The target is the HTH-type transcriptional regulator EthR from Ruegeria.

Target sequence: MADVADDKRQQAILDSAFRAFATYGFRKTSMDDIAQGAGMSRPAVYLHFKNKEAIVTKLTELYYAAKSVAVAAALTKPGSVSDVFKGAVQAQTEGMATILASPHGLEMLDTTKSMSSEIISRGEAELARLYAEWLSREDQAGRVRLQAEADETAKTITATLKGLKASAIGAEEYETRVAQFAALVGAGLEVR

Starting minibinder sequence: MLSASVYARLFNYMILKFHLFRILEKLKNSGGDNKEVIEEIEAIIEEIDEIMDELIEEDKREQ

Here is the predicted structure of the unmutated complex.
Amino acid sequence: MADVADDKRQQAILDSAFRAFATYGFRKTSMDDIAQGAGMSRPAVYLHFKNKEAIVTKLTELYYAAKSVAVAAALTKPGSVSDVFKGAVQAQTEGMATILASPHGLEMLDTTKSMSSEIISRGEAELARLYAEWLSREDQAGRVRLQAEADETAKTITATLKGLKASAIGAEEYETRVAQFAALVGAGLEVR
Amino acid sequence: MLSASVYARLFNYMILKFHLFRILEKLKNSGGDNKEVIEEIEAIIEEIDEIMDELIEEDKREQ
Repeated sequence: MADVADDKRQQAILDSAFRAFATYGFRKTSMDDIAQGAGMSRPAVYLHFKNKEAIVTKLTELYYAAKSVAVAAALTKPGSVSDVFKGAVQAQTEGMATILASPHGLEMLDTTKSMSSEIISRGEAELARLYAEWLSREDQAGRVRLQAEADETAKTITATLKGLKASAIGAEEYETRVAQFAALVGAGLEVR
Repeated sequence: MLSASVYARLFNYMILKFHLFRILEKLKNSGGDNKEVIEEIEAIIEEIDEIMDELIEEDKREQ
């Protein structure tokens, strides 16, 4: 009961902070703003997070945890190599267009990049590992055609998706680029 | 500490709520009479909050 209440309060803080960062920007958002949006006192928020930077770090961890789970699930689904790959890319990129369409979504992404480099590095490595395991399995089964080692191909995939996130002008361009990437790579991986 | 699968679901609900809050801001700033639609969206947000609370409670019971 007490641990549940703490987890609920932490989640409320994360919800409030995410909304404020995406809407008003990291620099303009204070811990007071976050507390008010969470329905909590400022001291109560500080029991959970030392500062805004700690909150950004947790949001980044939550993001990569969610994407690793979603990609892992997508890569186990039946279907052609192309369809499975497209599903995994869709799972990894779900929600990003909403963030990019927000008033300060790009600023929030730039802030996470500057403040959470270790967490980003680990999250990207886990995503690459998931794709590499899938590619290796499909290659052994004769269903994919690889031009390089599975782990090198997986790093190319995740690096490209990260780059599309970073370079997008807006949500529509991002969605277009992701779909084109997934179709191009998915077709290129298929035998025949 | 929550399981990875519950974090994944909480993250997706957080994004959905953010989208709904953006719609609310647009409706409130439009100058139109949108009271019924605003109340419907607010009710959906409350339902999402309840779902997120239950996910946390269920995860703790299973640990």

All structures and binding effects described here are computed predictions, not experimental measurements.

The first mutant makes the replacements R22I and I56V in the starting binder, and predicted affinity falls. Binder Arg22, on helix 1, hydrogen-bonds to the backbone of target Ala101; isoleucine still touches target Ser102 but cannot make that bond. On helix 2, the shorter Val56 keeps contact with target Lys8 and loses target Asp7. Either loss could be responsible, and the starting design remains the current lead.

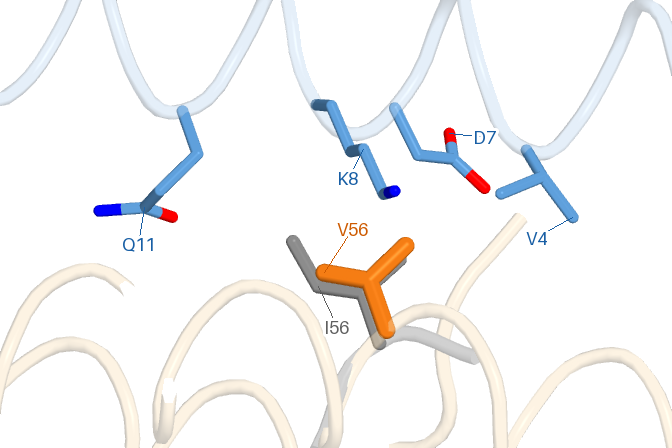
I56V beside target Val4, Asp7, Lys8 and Gln11, with the old side chain in gray, the new one in orange and target residues in blue. Each close-up shows one of several predicted models, with close polar atoms joined by dashes; the discussion ignores those that don't recur across predictions.

Combining S5M with D53G leaves predicted binding about the same. Binder Met5 rests against target Val69, which serine only grazes, while Gly53 gives up most of the aspartate's contact with target Lys8. The gain and loss may cancel, or both may be unimportant. Neither replacement is kept.

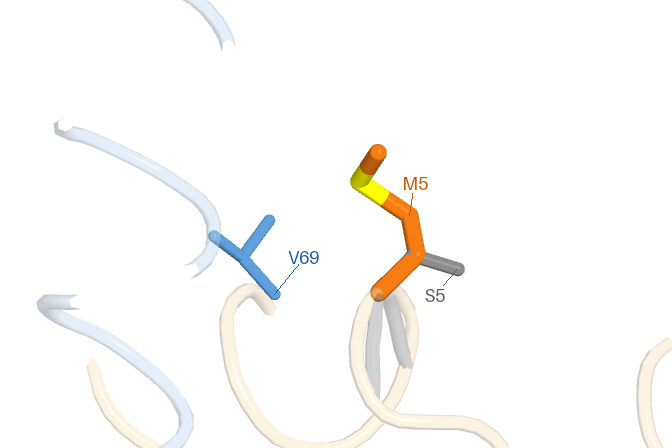
S5M beside target Val69.

The A8V and M14R mutant is disfavored by the calculation. Binder Val8 meets target Ala66 and Val69, as alanine does. Binder Met14 lies against target Asp15, Phe18 and Leu59; arginine adds a salt bridge to Asp15 and a hydrogen bond to target Gln11, but leaves Leu59. Other contacts shift too, with binder Phe11 losing target Leu62 and binder Met52 losing target Gln11. A charged group may fit this partly hydrophobic site poorly despite its new polar bonds, though the replacements are not separated here. The current lead stands.

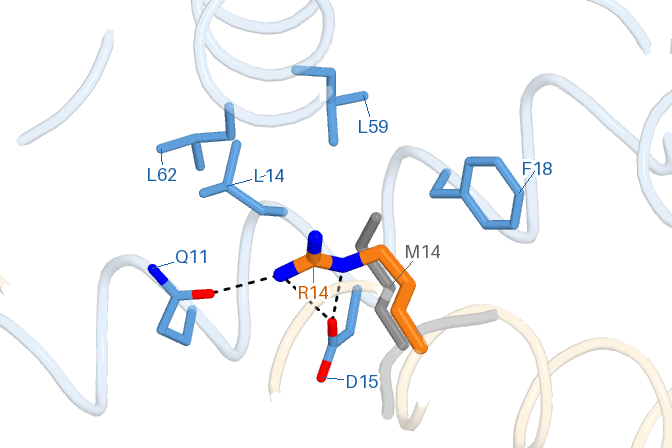
M14R among target Gln11, Leu14, Asp15, Phe18, Leu59 and Leu62.

With Y7E and F21Q, the modelled interaction gets stronger. Binder Glu7 preserves the tyrosine's contact with target Leu62 and adds a salt bridge to target Lys58. Binder Gln21 lies along target Arg19 as phenylalanine does, offering a more polar neighbor to that charged residue. Elsewhere, binder Met14 reaches target Leu14 and binder His19 hydrogen-bonds to target Thr98, while binder Ile15 loses target Thr98 and Ile99. The new charge pair is a plausible contributor, but the credit belongs to the replacements jointly. This mutant becomes the current lead.

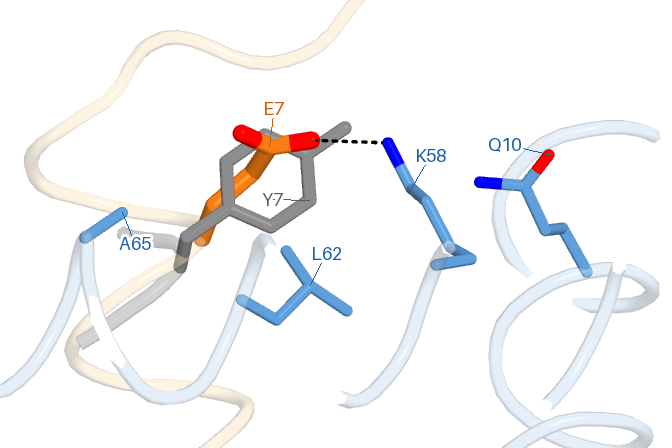
Y7E with target Gln10, Lys58, Leu62 and Ala65.

Adding Q21N and R22F is predicted to impair binding. Binder Asn21 stays against target Arg19 and gains a hydrogen bond to it. Binder Phe22 touches target Ala101 and Ser102, but its ring has no donor for the Ala101 backbone. Isoleucine at this position also loses that bond in a disfavored mutant, which suggests that nonpolar contact does not compensate for it, although each case involves a second replacement. Both changes are dropped.

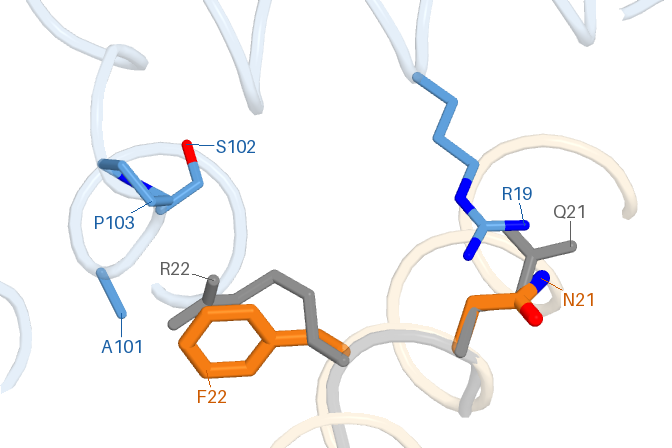
R22F and Q21N with target Arg19, Ala101, Ser102 and Pro103.

For the I15M and K17D mutant, predicted affinity falls sharply. The binder can no longer be placed reliably on the target, so there are no new contacts to read. In the current lead, binder Ile15 touches target Phe18 and Gly95, and binder Lys17 forms a salt bridge with target Asp15. Aspartate at position 17 would turn that attraction into repulsion, a likely cause, although this mutant alone cannot clear the methionine. The current lead is retained.

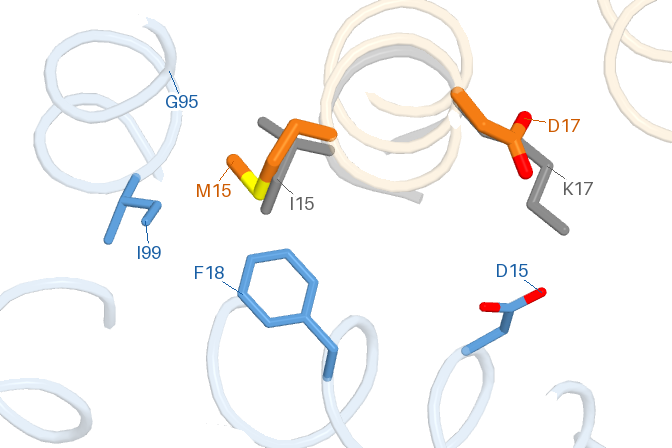
I15M and K17D laid onto the earlier design's pose, with target Asp15, Phe18, Gly95 and Ile99.

The pair L2E and L10M is computed to be strongly unfavorable. Binder Leu2, in the N-terminal loop, leans on target Asp7, whereas glutamate finds no stable partner, perhaps because the acids repel. Binder Met10 keeps the leucine's contact with target Gln11. Farther off, the salt bridge from binder Glu7 to target Lys58 disappears and binder Lys60 fits less closely against target Asp7, though binder Lys17 gains contact with target Asp15. This wider disturbance may explain the size of the effect. Neither replacement goes forward.

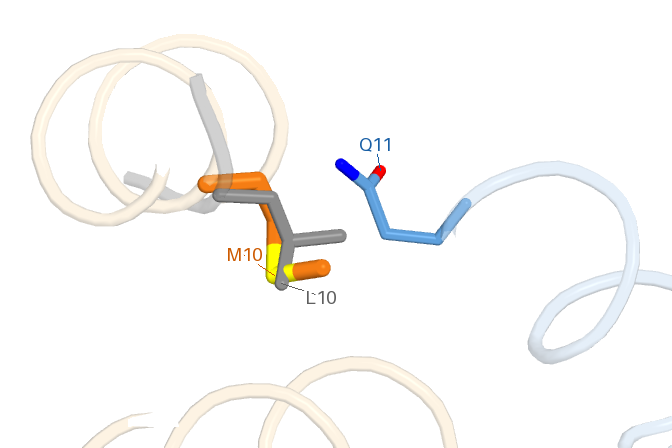
L10M beside target Gln11.

When M52K and K60Y are introduced on helix 2, predicted affinity rises. Binder Lys52 trades the methionine's contact with target Gln11 for a salt bridge to target Asp15. That aspartate also lies near binder Asp49, so an extra positive charge may offset their repulsion. Binder Tyr60 gives up the lysine's salt bridge with target Asp7, but hydrogen-bonds to Asp7 and to the backbone of target Asp3 while staying in contact with both and with target Val4. Either site could supply the gain, and both replacements enter the current lead.

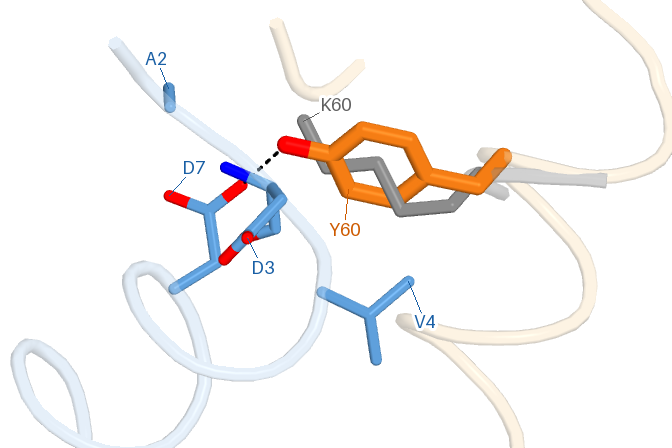
K60Y with target Ala2, Asp3, Val4 and Asp7.

F18V together with Y60F makes the modelled interaction weaker. The binder's Phe18 spans the target's Phe18, Arg19, Ala22, Thr98 and Ser102, and of these valine reaches only Phe18 and Arg19. Binder Phe60, lacking the hydroxyl, loses the hydrogen bonds to target Asp3 and Asp7 and touches only target Val4. Binder Arg22 also loses its backbone bond to target Ala101. New contacts from binder Ile15 and Ile56 apparently do not make up for the smaller side chain and missing bonds, and the mutant is set aside.

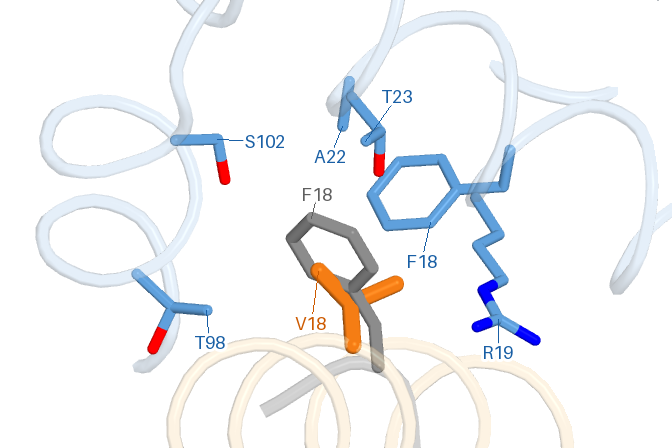
F18V facing target Phe18, Arg19, Ala22, Thr23, Thr98 and Ser102.

The calculation is essentially indifferent to the mutant pairing M14L with I15M. Binder Leu14 keeps target Leu14, Asp15 and Phe18 within reach but falls short of target Leu59. Binder Met15 retains target Phe18 and Gly95 and extends to target Ile99. Both positions stay hydrophobic and similar in size, which probably explains the tolerance. The result also points to K17D as the likelier problem in the earlier I15M mutant. The current lead is unchanged.

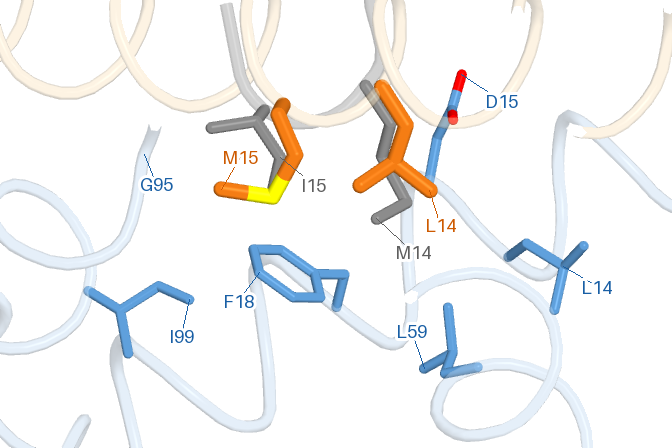
M14L and I15M with target Leu14, Asp15, Phe18, Leu59, Gly95 and Ile99.

With K17R and F18Y, predicted affinity holds roughly level. Binder Arg17 only brushes target Asp15, losing the lysine's salt bridge despite having the same charge. Binder Tyr18 preserves the phenylalanine's contacts and adds a hydrogen bond to target Ser102, while binder Arg22 shifts its contact from Ser102 toward target Ala101. The new bond may balance the lost bridge. Neither replacement is adopted.

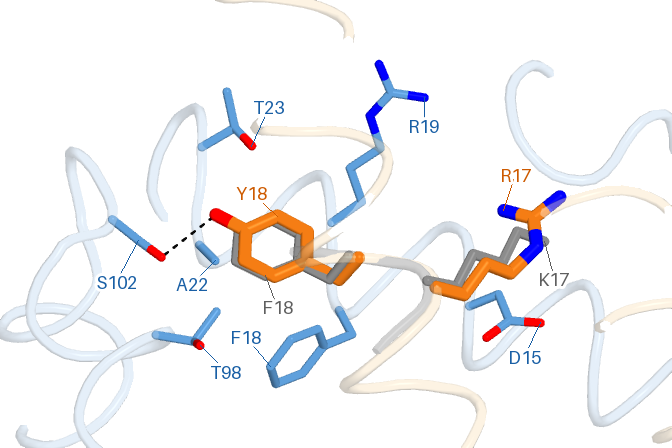
F18Y and K17R with target Asp15, Phe18, Arg19, Ala22, Thr23, Thr98 and Ser102.

I15M returns alongside K26R, and the pair is computed to be about neutral. Binder Met15 again adds target Ile99 to its contacts with target Phe18 and Gly95. Binder position 26 has no lasting contact with the target as either lysine or arginine, so this is close to a test of I15M alone. The longer reach of methionine seems to bring no net benefit, and the current lead stays.

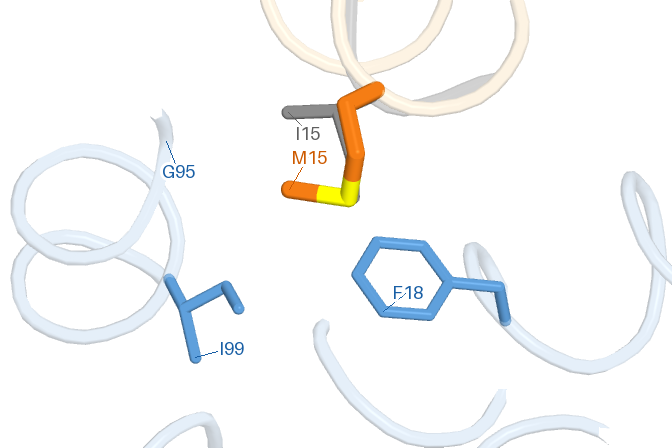
I15M beside target Phe18, Gly95 and Ile99.

The F11I and M14R mutant is predicted to impair binding severely. No dependable bound arrangement emerges, so only the old contacts offer clues. Binder Phe11 covers target Leu62, Tyr63 and Ala66, and binder Met14 meets target Leu14, Asp15, Phe18 and Leu59. Removing the ring while placing a charge one helical turn away probably disrupts the hydrophobic center of the interface. This agrees with the earlier M14R mutant without showing how much each replacement costs. Both are rejected.

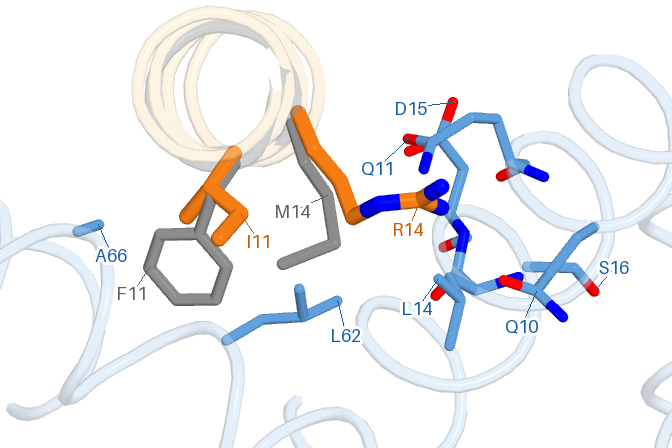
F11I and M14R laid onto the earlier design's pose, with target Gln10, Gln11, Leu14, Asp15, Ser16, Leu62 and Ala66.

Pairing F11Q with I15Y is heavily disfavored by the calculation. Again the binder's placement is too uncertain to assign contacts. Binder Gln11 would put a polar amide against target Leu62, Tyr63 and Ala66, and binder Tyr15 may be too bulky for the space isoleucine fills near target Phe18 and Gly95. Both mutants lacking binder Phe11 fare very poorly, suggesting that the ring matters, though neither isolates it. The current lead is kept.

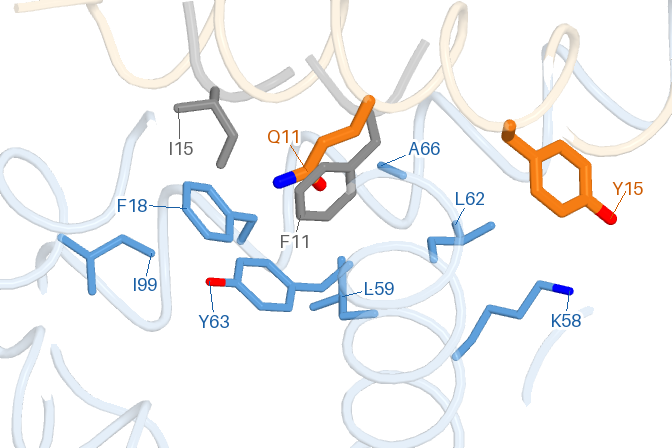
F11Q and I15Y with target Phe18, Lys58, Leu59, Leu62, Tyr63, Ala66 and Ile99.

A8V combined with M14L leaves the modelled interaction about as strong as before. Binder Val8 adds target Ala65 to its contacts with target Ala66 and Val69, while binder Phe11 loses Ala66 and binder Leu14 again misses target Leu59. Since valine is tolerated here, arginine is the more probable cause of the earlier A8V and M14R result, although the lead has changed in between. Neither replacement is taken up.

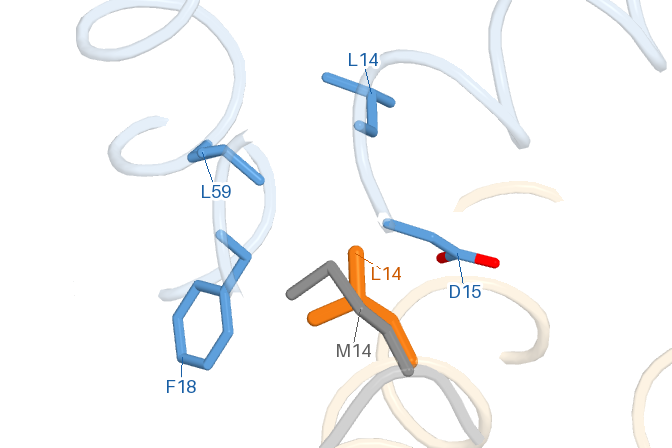
M14L with target Leu14, Asp15, Phe18 and Leu59.

The best design overall carries Y7E, F21Q, M52K and K60Y. It is predicted to bind far better than the starting design, and its interface is modelled with confidence.

Final sequence: MLSASVEARLFNYMILKFHLQRILEKLKNSGGDNKEVIEEIEAIIEEIDEIKDELIEEDYREQ

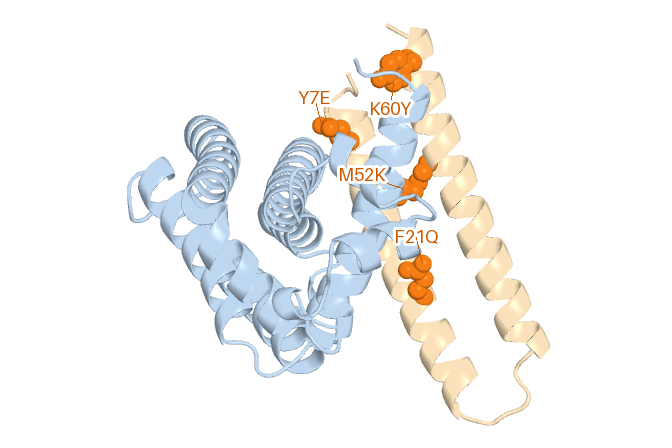
The whole final complex, with the target in pale blue, the binder in pale orange and the side chains that differ from the start as orange spheres.

Against this target, the predictions favor a hydrophobic center on binder helix 1. It has phenylalanine at position 11 against target Leu62, Tyr63 and Ala66, methionine or leucine at 14 and isoleucine or methionine at 15 around target Phe18, and phenylalanine or tyrosine at 18 reaching across to target Thr98 and Ser102. Alanine or valine serves at position 8.

Around that center, they favor matched charges and hydrogen bonds. Binder Glu7 pairs with target Lys58, binder Lys17 and Lys52 with target Asp15, and binder Glu57 with target Lys8. Binder Gln21 lies against target Arg19, which also forms a salt bridge with binder Glu25 in the final model. Binder Arg22 bonds to the backbone of target Ala101, and binder Tyr60 to target Asp7 and the Asp3 backbone.

The predictions argue against acidic residues at binder positions 2 and 17, which face target aspartates, arginine at 14, loss of the rings at 11 and 18, a bulky ring at 15, and side chains unable to donate hydrogen bonds at 22 and 60. Because every mutant changes two residues, these preferences for single positions remain inferences.